A binder for this site on a putative monooxygenase had to meet two kinds of chemistry at once. The surface, made mostly of loops, mixed prolines, leucines and phenylalanines, which favor burial, with arginines and carboxylates, which are costly to take out of water.

The target sequence was: MTTQFPRIVHVDDAEPNRRRGGDLRAMLTPTAVGATSGFMGLAIVQPGERIGEHYHPYSEEFVYVVCGDLEVDLDGVPHALGPDQGLMIPVDMRHRFRNVGRTEARMVFHLGPLAPRPDLGHVDTEETPRALPPEHAEVTS

The starting 78-residue minibinder was: MSPRVRRAVRRKRIRILKRLLRRSSPYQPQFADPAAVQRLLESLTDEQLENWLDYLTMVVGVPTTIWDEVAAAARRAR

Here is the predicted structure of the unmutated complex.
Amino acid sequence: MTTQFPRIVHVDDAEPNRRRGGDLRAMLTPTAVGATSGFMGLAIVQPGERIGEHYHPYSEEFVYVVCGDLEVDLDGVPHALGPDQGLMIPVDMRHRFRNVGRTEARMVFHLGPLAPRPDLGHVDTEETPRALPPEHAEVTS
Amino acid sequence: MSPRVRRAVRRKRIRILKRLLRRSSPYQPQFADPAAVQRLLESLTDEQLENWLDYLTMVVGVPTTIWDEVAAAARRAR
Repeated sequence: MTTQFPRIVHVDDAEPNRRRGGDLRAMLTPTAVGATSGFMGLAIVQPGERIGEHYHPYSEEFVYVVCGDLEVDLDGVPHALGPDQGLMIPVDMRHRFRNVGRTEARMVFHLGPLAPRPDLGHVDTEETPRALPPEHAEVTS
Repeated sequence: MSPRVRRAVRRKRIRILKRLLRRSSPYQPQFADPAAVQRLLESLTDEQLENWLDYLTMVVGVPTTIWDEVAAAARRAR
């Protein structure tokens, strides 16, 4: 390993992850940039989509809305969340993001500190959003 | 899901998880010991293994084609 220059990451270089609903792009992660204290990315949510309800047993989640009109359900209670607004979601608080607008929503998310194990990282509290097809099992050719 | 398919999917998930944790171990030293990682993964339920995969694909930033690997293992096991 030679002298390191911090990596600049474009959202287009991050892999889309649609398994939680929306399009989640983790950009600044331990593997991508050597982060040790947390990770950060962009959530891209189309009208009518949601990021399914979940909580983080170890990390706080910081969010900042770049554009679009969201509602965030905090322990089941909806709150409007729109452009240039930020929110910190405490450890163990259940949350769901819903795009209630007519245009694409974009929200920066950051979780820290890094969970020491994946089961302390993310716990879903509802069924997987319908943004992804069912697992491929049982399809015969 | 049949018991044979469930076992094959479980083995594949563990294999993928070992690969992902090894890629992240320079930055997360708690996963540096392969034997300890194996014992930990073997202690997890099928649901926990799936959740670990989902989490690590996000944090490690790996291709979503790993889910095709799981599906293929299920198909091969009949």

All structures and effects on binding were computed, not measured. Each variant was made from the best binder so far, called the template.

The first variant changed binder Asp54 to Tyr, removing a helix 3 carboxylate that formed salt bridges with target Arg19 and Arg20. Versus the template, it was predicted to be a far weaker binder. No reliable pose emerged, plausibly because a bulky neutral ring could not replace that charge pairing.

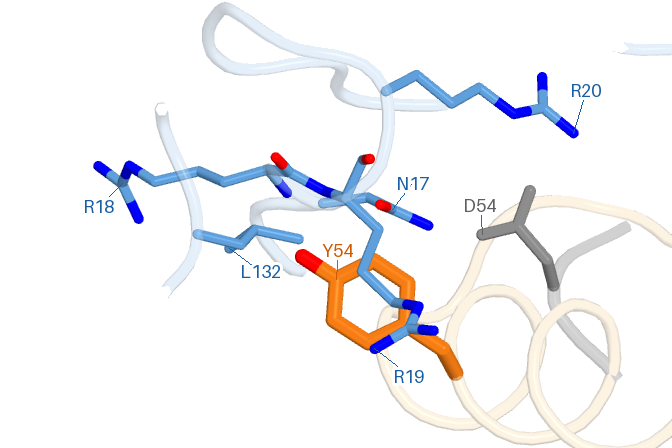
Asp54 to Tyr, overlaid on the template's pose near target Arg19 and Arg20, with the old side chain gray, the new one orange and target residues blue. Throughout, dashed lines are the polar contacts of just the one model drawn; the description keeps to bonds found in a majority of the models.

Arg13 to Leu in helix 1 came with Ala72 to Glu in helix 4; neither old residue had a persistent target contact. This variant was predicted to bind much more strongly and became the template. The new side chains also lacked steady contacts, but binder Tyr55, Pro63 and Thr64 now met target His122, Glu15 and Arg19, respectively. Lowering the binder's positive charge may have suited this arginine-bearing site, though neither replacement could be credited separately.

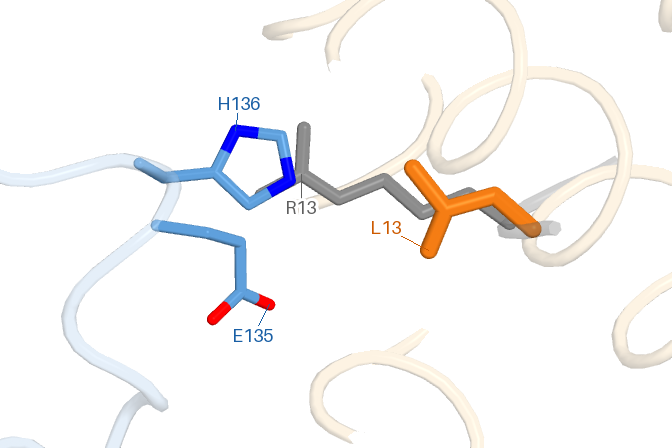
Arg13 to Leu, with target Glu135 and His136.

Glu50 to Phe altered a helix 3 residue that had initially paired with target Arg19 but had no lasting partner in this template. The model suggested that it hindered recognition. The ring lay against target Thr140, the pose shifted, and binder Tyr27 lost target Thr31, so a peripheral contact seemed to come at the main site's expense.

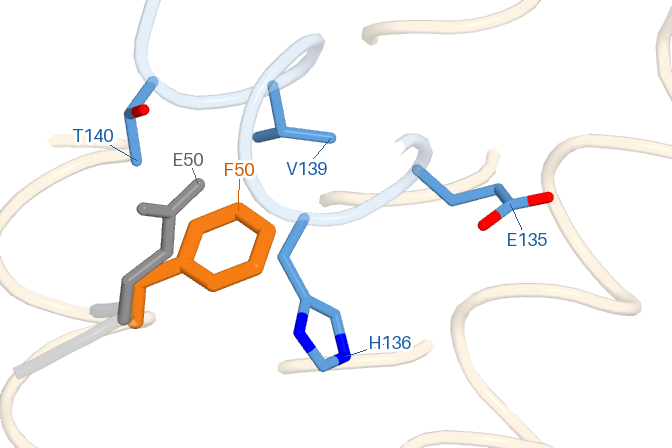
Glu50 to Phe, with target Val139 and Thr140.

Glu50 to Asn was combined with Val70 to Leu in helix 4, again at positions without steady contacts. The computed verdict was that the pair destabilized binding. Asn50 met target Arg130 and Leu132, hydrogen bonding to the latter's backbone, while Leu70 grazed target Ala131. The binder moved and its Tyr27 left target Pro30, Thr31 and Gly34, a loss that probably outweighed the gains.

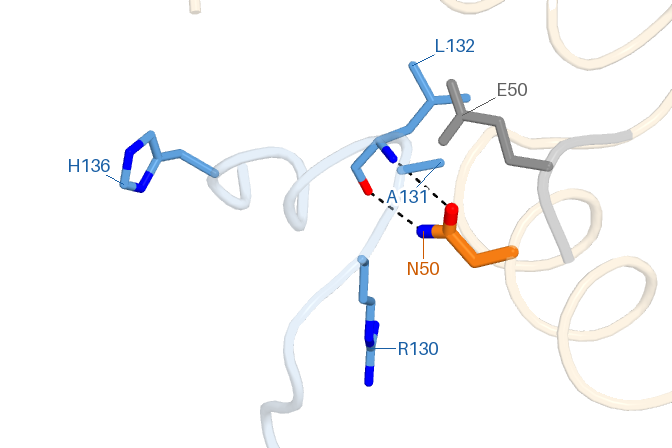
Glu50 to Asn, with target Arg130, Ala131 and Leu132.

Arg78 to Gly removed the binder's terminal side chain, which only brushed target Thr140. With this replacement, the binder was expected to track the template closely, and it was not kept. Glycine made no steady contact, suggesting that the original one mattered little.

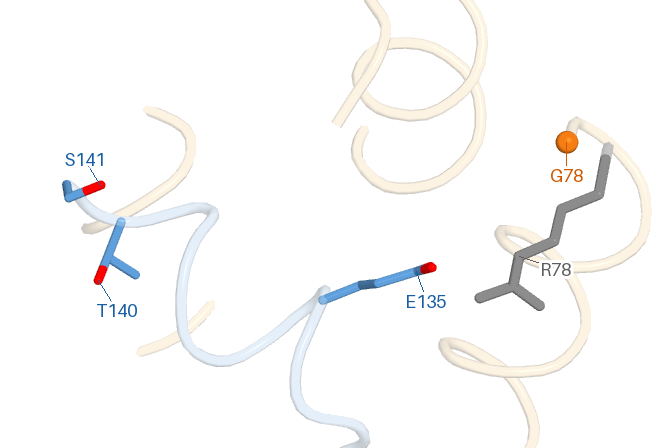
Arg78 to Gly, with target Thr140 and Ser141.

Val62 to Arg changed a binder loop residue in marginal contact with target Glu15. Predicted binding trailed that of the template. The arginine formed a salt bridge with Glu15, but the pose shifted, taking binder Tyr27 from target Pro30, Thr31 and Gly34 to Ala115 and Pro116. The ion pair apparently did not repay that rearrangement.

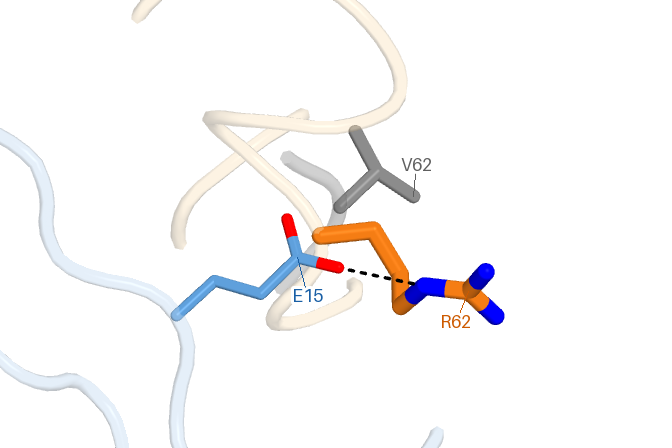
Val62 to Arg, with target Glu15.

Trp52 to Phe was paired with Val70 to Ile. The helix 3 tryptophan rested on target Arg117 and Pro118, whereas the valine had no regular partner. Against the template, this variant was modelled as a far weaker binder. It had no dependable pose, leaving the cause and each replacement's share unresolved.

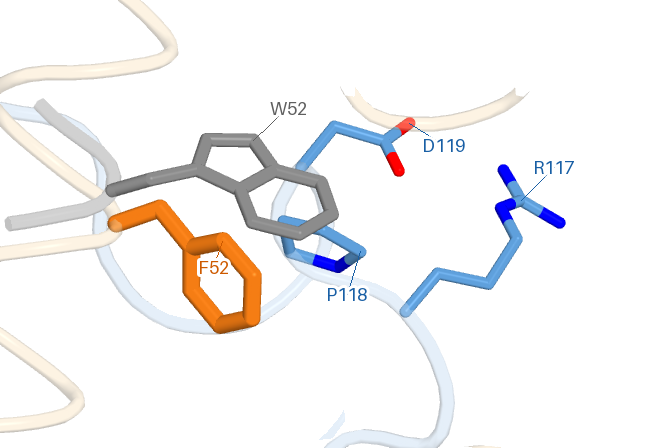
Trp52 to Phe, with target Arg117, Pro118 and Asp119.

Trp67 to Thr removed a helix 4 indole that lay against target Arg19. The variant was predicted to bind much less strongly and could not be placed with confidence. An indole offers arginine a broad, electron-rich face, which a small threonine presumably could not supply.

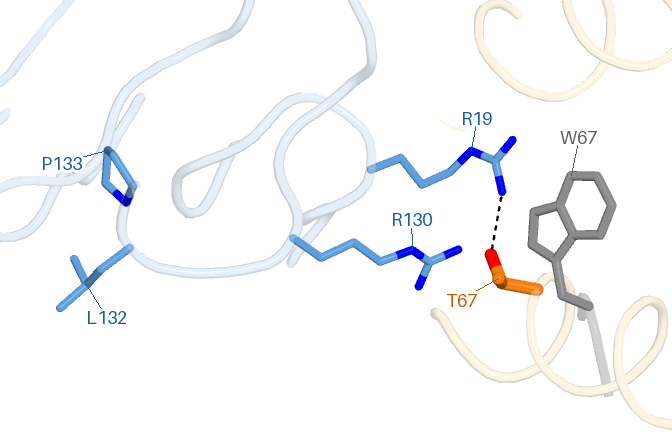
Trp67 to Thr, with target Arg19 and Leu132.

Trp52 to Met put a flexible chain in place of the ring against target Arg117 and Pro118. The model suggested that this greatly hindered recognition. Methionine retained only Pro118, which binder Leu21 and Phe31 also reached, while binder Leu40 gained target Arg117 and binder Met58 lost target Arg20. These exchanges did not readily explain so large a drop.

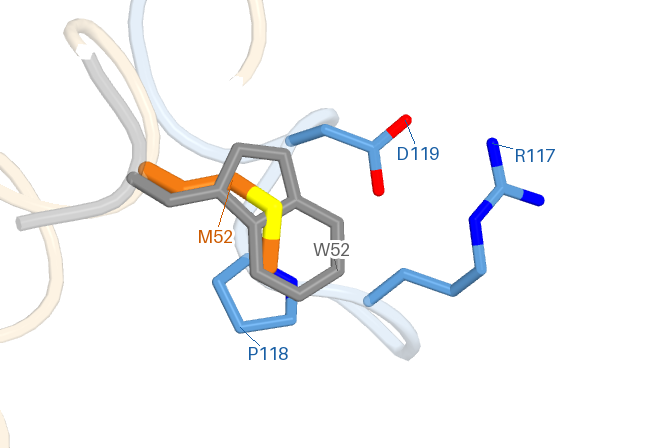
Trp52 to Met, with target Arg117 and Pro118.

Thr57 to Glu introduced a charge where helix 3 lightly touched target Asn17. The calculation judged it destabilizing for binding. Yet the glutamate hydrogen bonded to Asn17 and formed a salt bridge with target Arg19. Perhaps dehydrating and ordering the carboxylate cost more than those bonds returned.

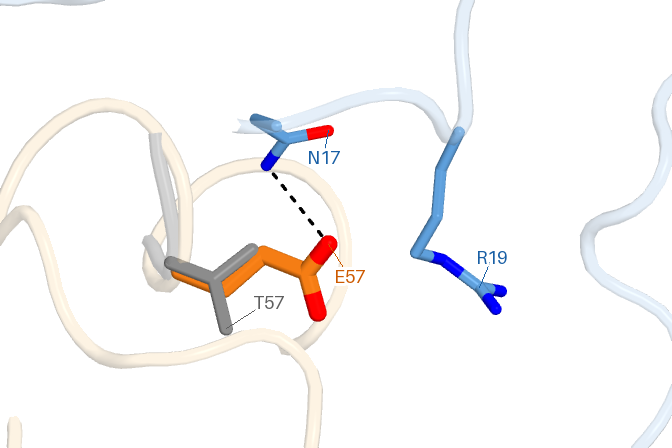
Thr57 to Glu, with target Asn17 and Arg19.

Leu13 to Phe and Val62 to Ile enlarged two binder residues, the first without a steady partner and the second just reaching target Glu15. With both included, the binder was expected to underperform the template. Binder Phe13, Arg6 and Asp46 gathered on target Leu132, Ile62 held no contact, and binder Thr64 lost target Arg19. Engaging the target's tail again seemed a poor trade.

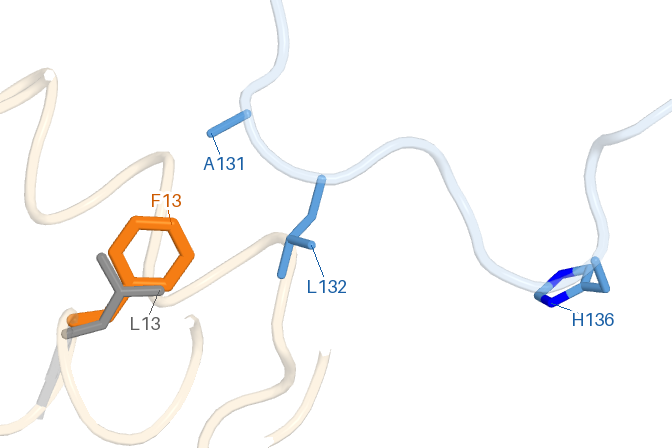
Leu13 to Phe, with target Ala131, Leu132 and His136.

Leu56 to Met and Trp67 to Arg changed the binder's contacts with target Pro118 and Arg19, respectively. Modelled binding fell short of the template's. Both new residues kept those partners, but Arg67 put positive charge beside target Arg19, and binder Met58 lost target Arg20. Repulsion was a likely contributor.

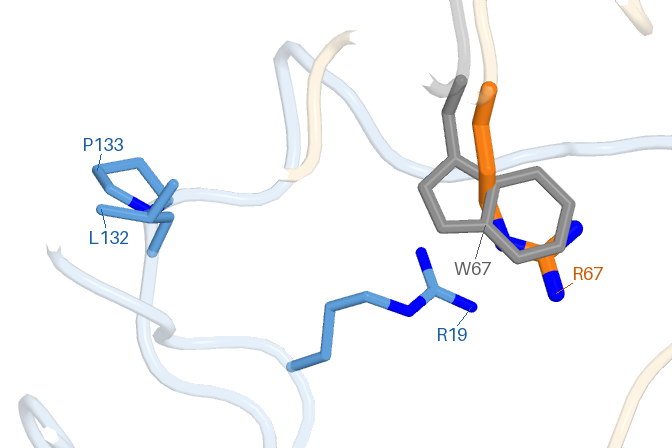
Trp67 to Arg in the paired variant, with target Arg19, Leu132 and Pro133.

Asn51 to Leu in helix 3 accompanied Val62 to Asn; the old residues skimmed target Arg130 and Glu15, respectively. Relative to the template, this was predicted to be a much weaker binder. No trustworthy pose was found, and such faint original contacts did not account for the loss.

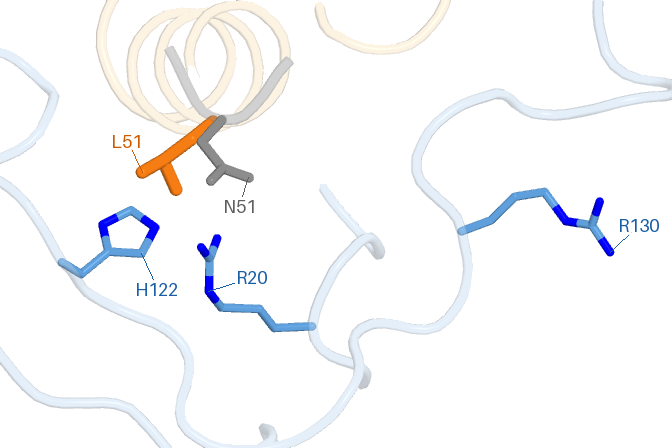
Asn51 to Leu, with target Arg20, His122 and Arg130.

Trp67 to Arg was then made alone, again removing the indole from target Arg19. This variant was computed to bind far less strongly and had no settled pose. Like the threonine result, this pointed to the value of an aromatic face there. The accompanying Met56 had apparently softened the penalty earlier, for unclear reasons.

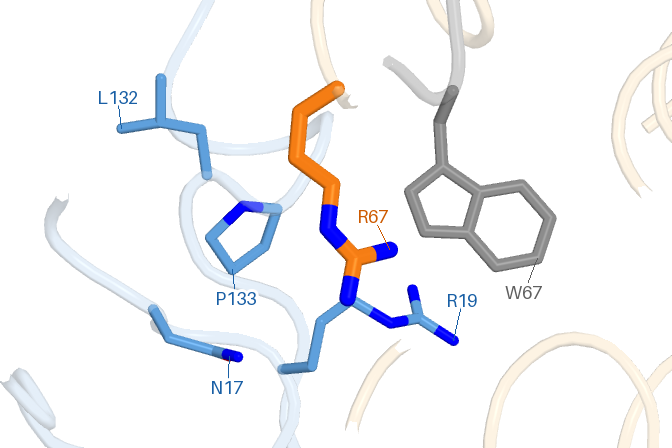
Trp67 to Arg alone, with target Asn17 and Arg19.

Ser24 to Leu replaced a small polar residue in helix 1 that scarcely reached target Thr31. The model suggested greatly enhanced recognition, and this variant became the template. Leucine settled against target Pro30, probably burying more of its nonpolar ring and extending the patch beside binder Tyr27.

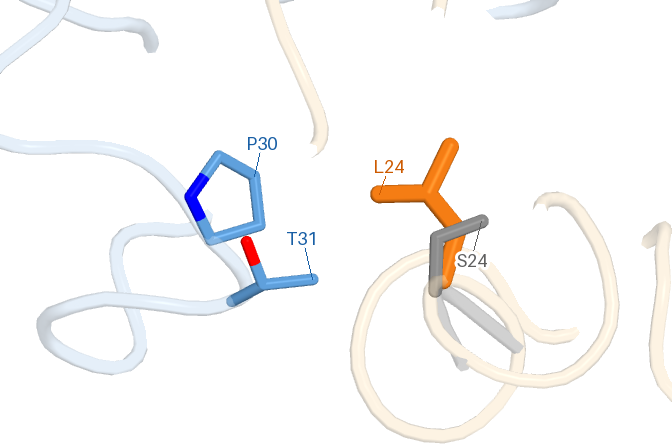
Ser24 to Leu, with target Pro30 and Thr31.

Tyr55 to Arg replaced a helix 3 ring nestled against target Pro118, Gly121 and His122. The predicted effect on binding was strongly destabilizing. Arginine kept Pro118 and His122 but approached target Arg20, and binder Phe31 lost target Arg117. Poorer packing and like-charge repulsion probably combined.

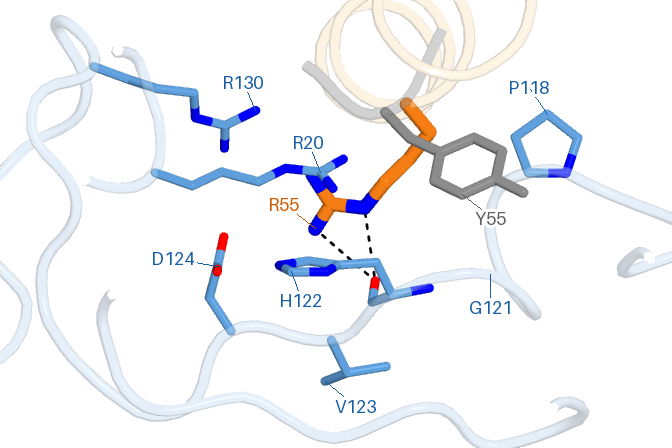
Tyr55 to Arg, with target Arg20, Pro118, Gly121 and His122.

Trp52 to Ala cut the side chain on target Arg117 and Pro118 down to a methyl group. With it, the binder was expected to outbind the template, and it was carried forward. Alanine touched Pro118, as did binder Leu21 and Phe31, while binder Leu40 reached Arg117 and binder Met58 lost target Arg20. A small residue may have let its neighbors close around the proline. However, methionine had produced the same contact changes in a template lacking Leu24, so contacts alone did not explain the opposite outcomes.

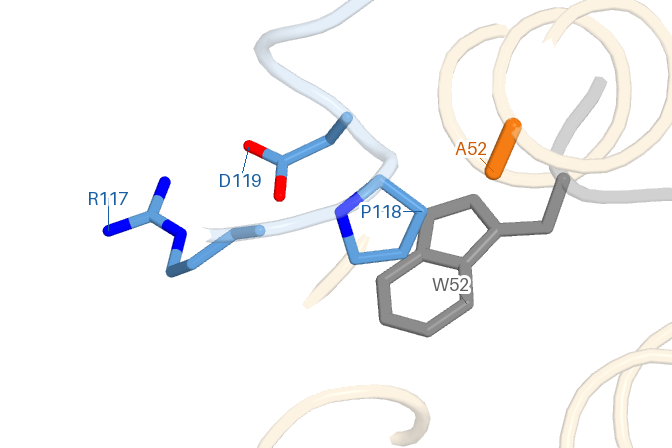
Trp52 to Ala, with target Arg117, Pro118 and Asp119.

Leu21 to Tyr enlarged a helix 1 residue now lying on target Pro118. Predicted binding resembled that of the template, which was retained. Tyrosine kept the proline contact and binder Leu40, Leu41 and Leu44 joined it, but binder Phe31 and Tyr55 left it, and binder Gln30 lost its hydrogen bond to the backbone of target Pro116. Gains and losses seemingly cancelled.

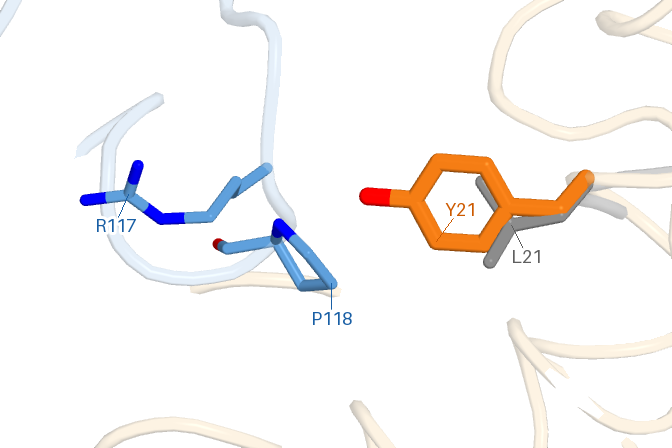
Leu21 to Tyr, with target Arg117 and Pro118.

Asp54 to His was combined with Met58 to Lys in helix 3. The aspartate by now sat near the like charge of target Asp124, while the methionine lay among target Asn17, Leu24, Ala26 and Phe109. Versus the template, the variant was predicted to be far weaker, and it gave no credible pose. Burying lysine in a largely nonpolar patch was a plausible cause, although losing the aspartate could also have contributed.

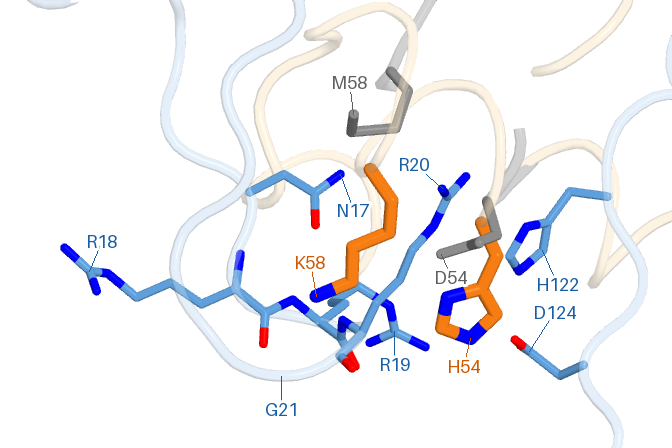
Met58 to Lys and Asp54 to His, overlaid on the template's pose near target Asn17, Arg20 and Asp124.

The best design overall carried Arg13 to Leu, Ser24 to Leu, Trp52 to Ala and Ala72 to Glu. It had a confidently modelled interface and was predicted to bind far better than the start.

Its sequence was: MSPRVRRAVRRKLIRILKRLLRRLSPYQPQFADPAAVQRLLESLTDEQLENALDYLTMVVGVPTTIWDEVAEAARRAR

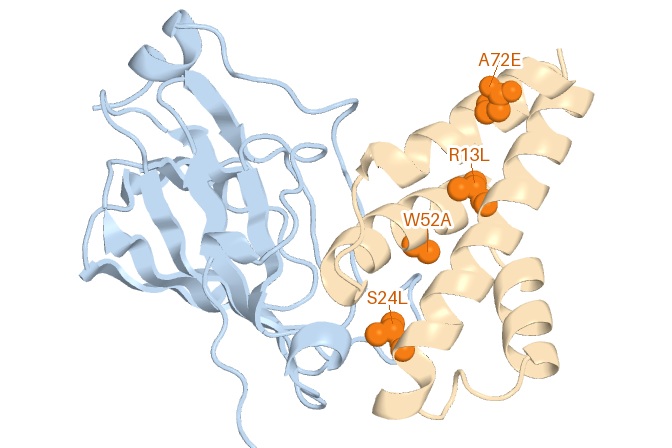
The final complex, with the target pale blue, the binder pale orange and side chains differing from the start as orange spheres.

Taken together, the predictions favored nonpolar cover for two target prolines: binder Leu24, Tyr27 and Val59 on Pro30, and binder Leu21, Phe31, Tyr55 and Leu56 around Pro118, with a small alanine at position 52. They also favored aromatic rings at binder positions 55 and 67, the latter against target Arg19, and, less certainly, a hydrophobic Met58, an aspartate at 54 and less positive charge away from the interface. They disfavored arginine beside the target's arginines, methionine at binder position 52, added salt bridges from positions 57 and 62, and contacts with the target's tail that came at the cost of packing at the main site.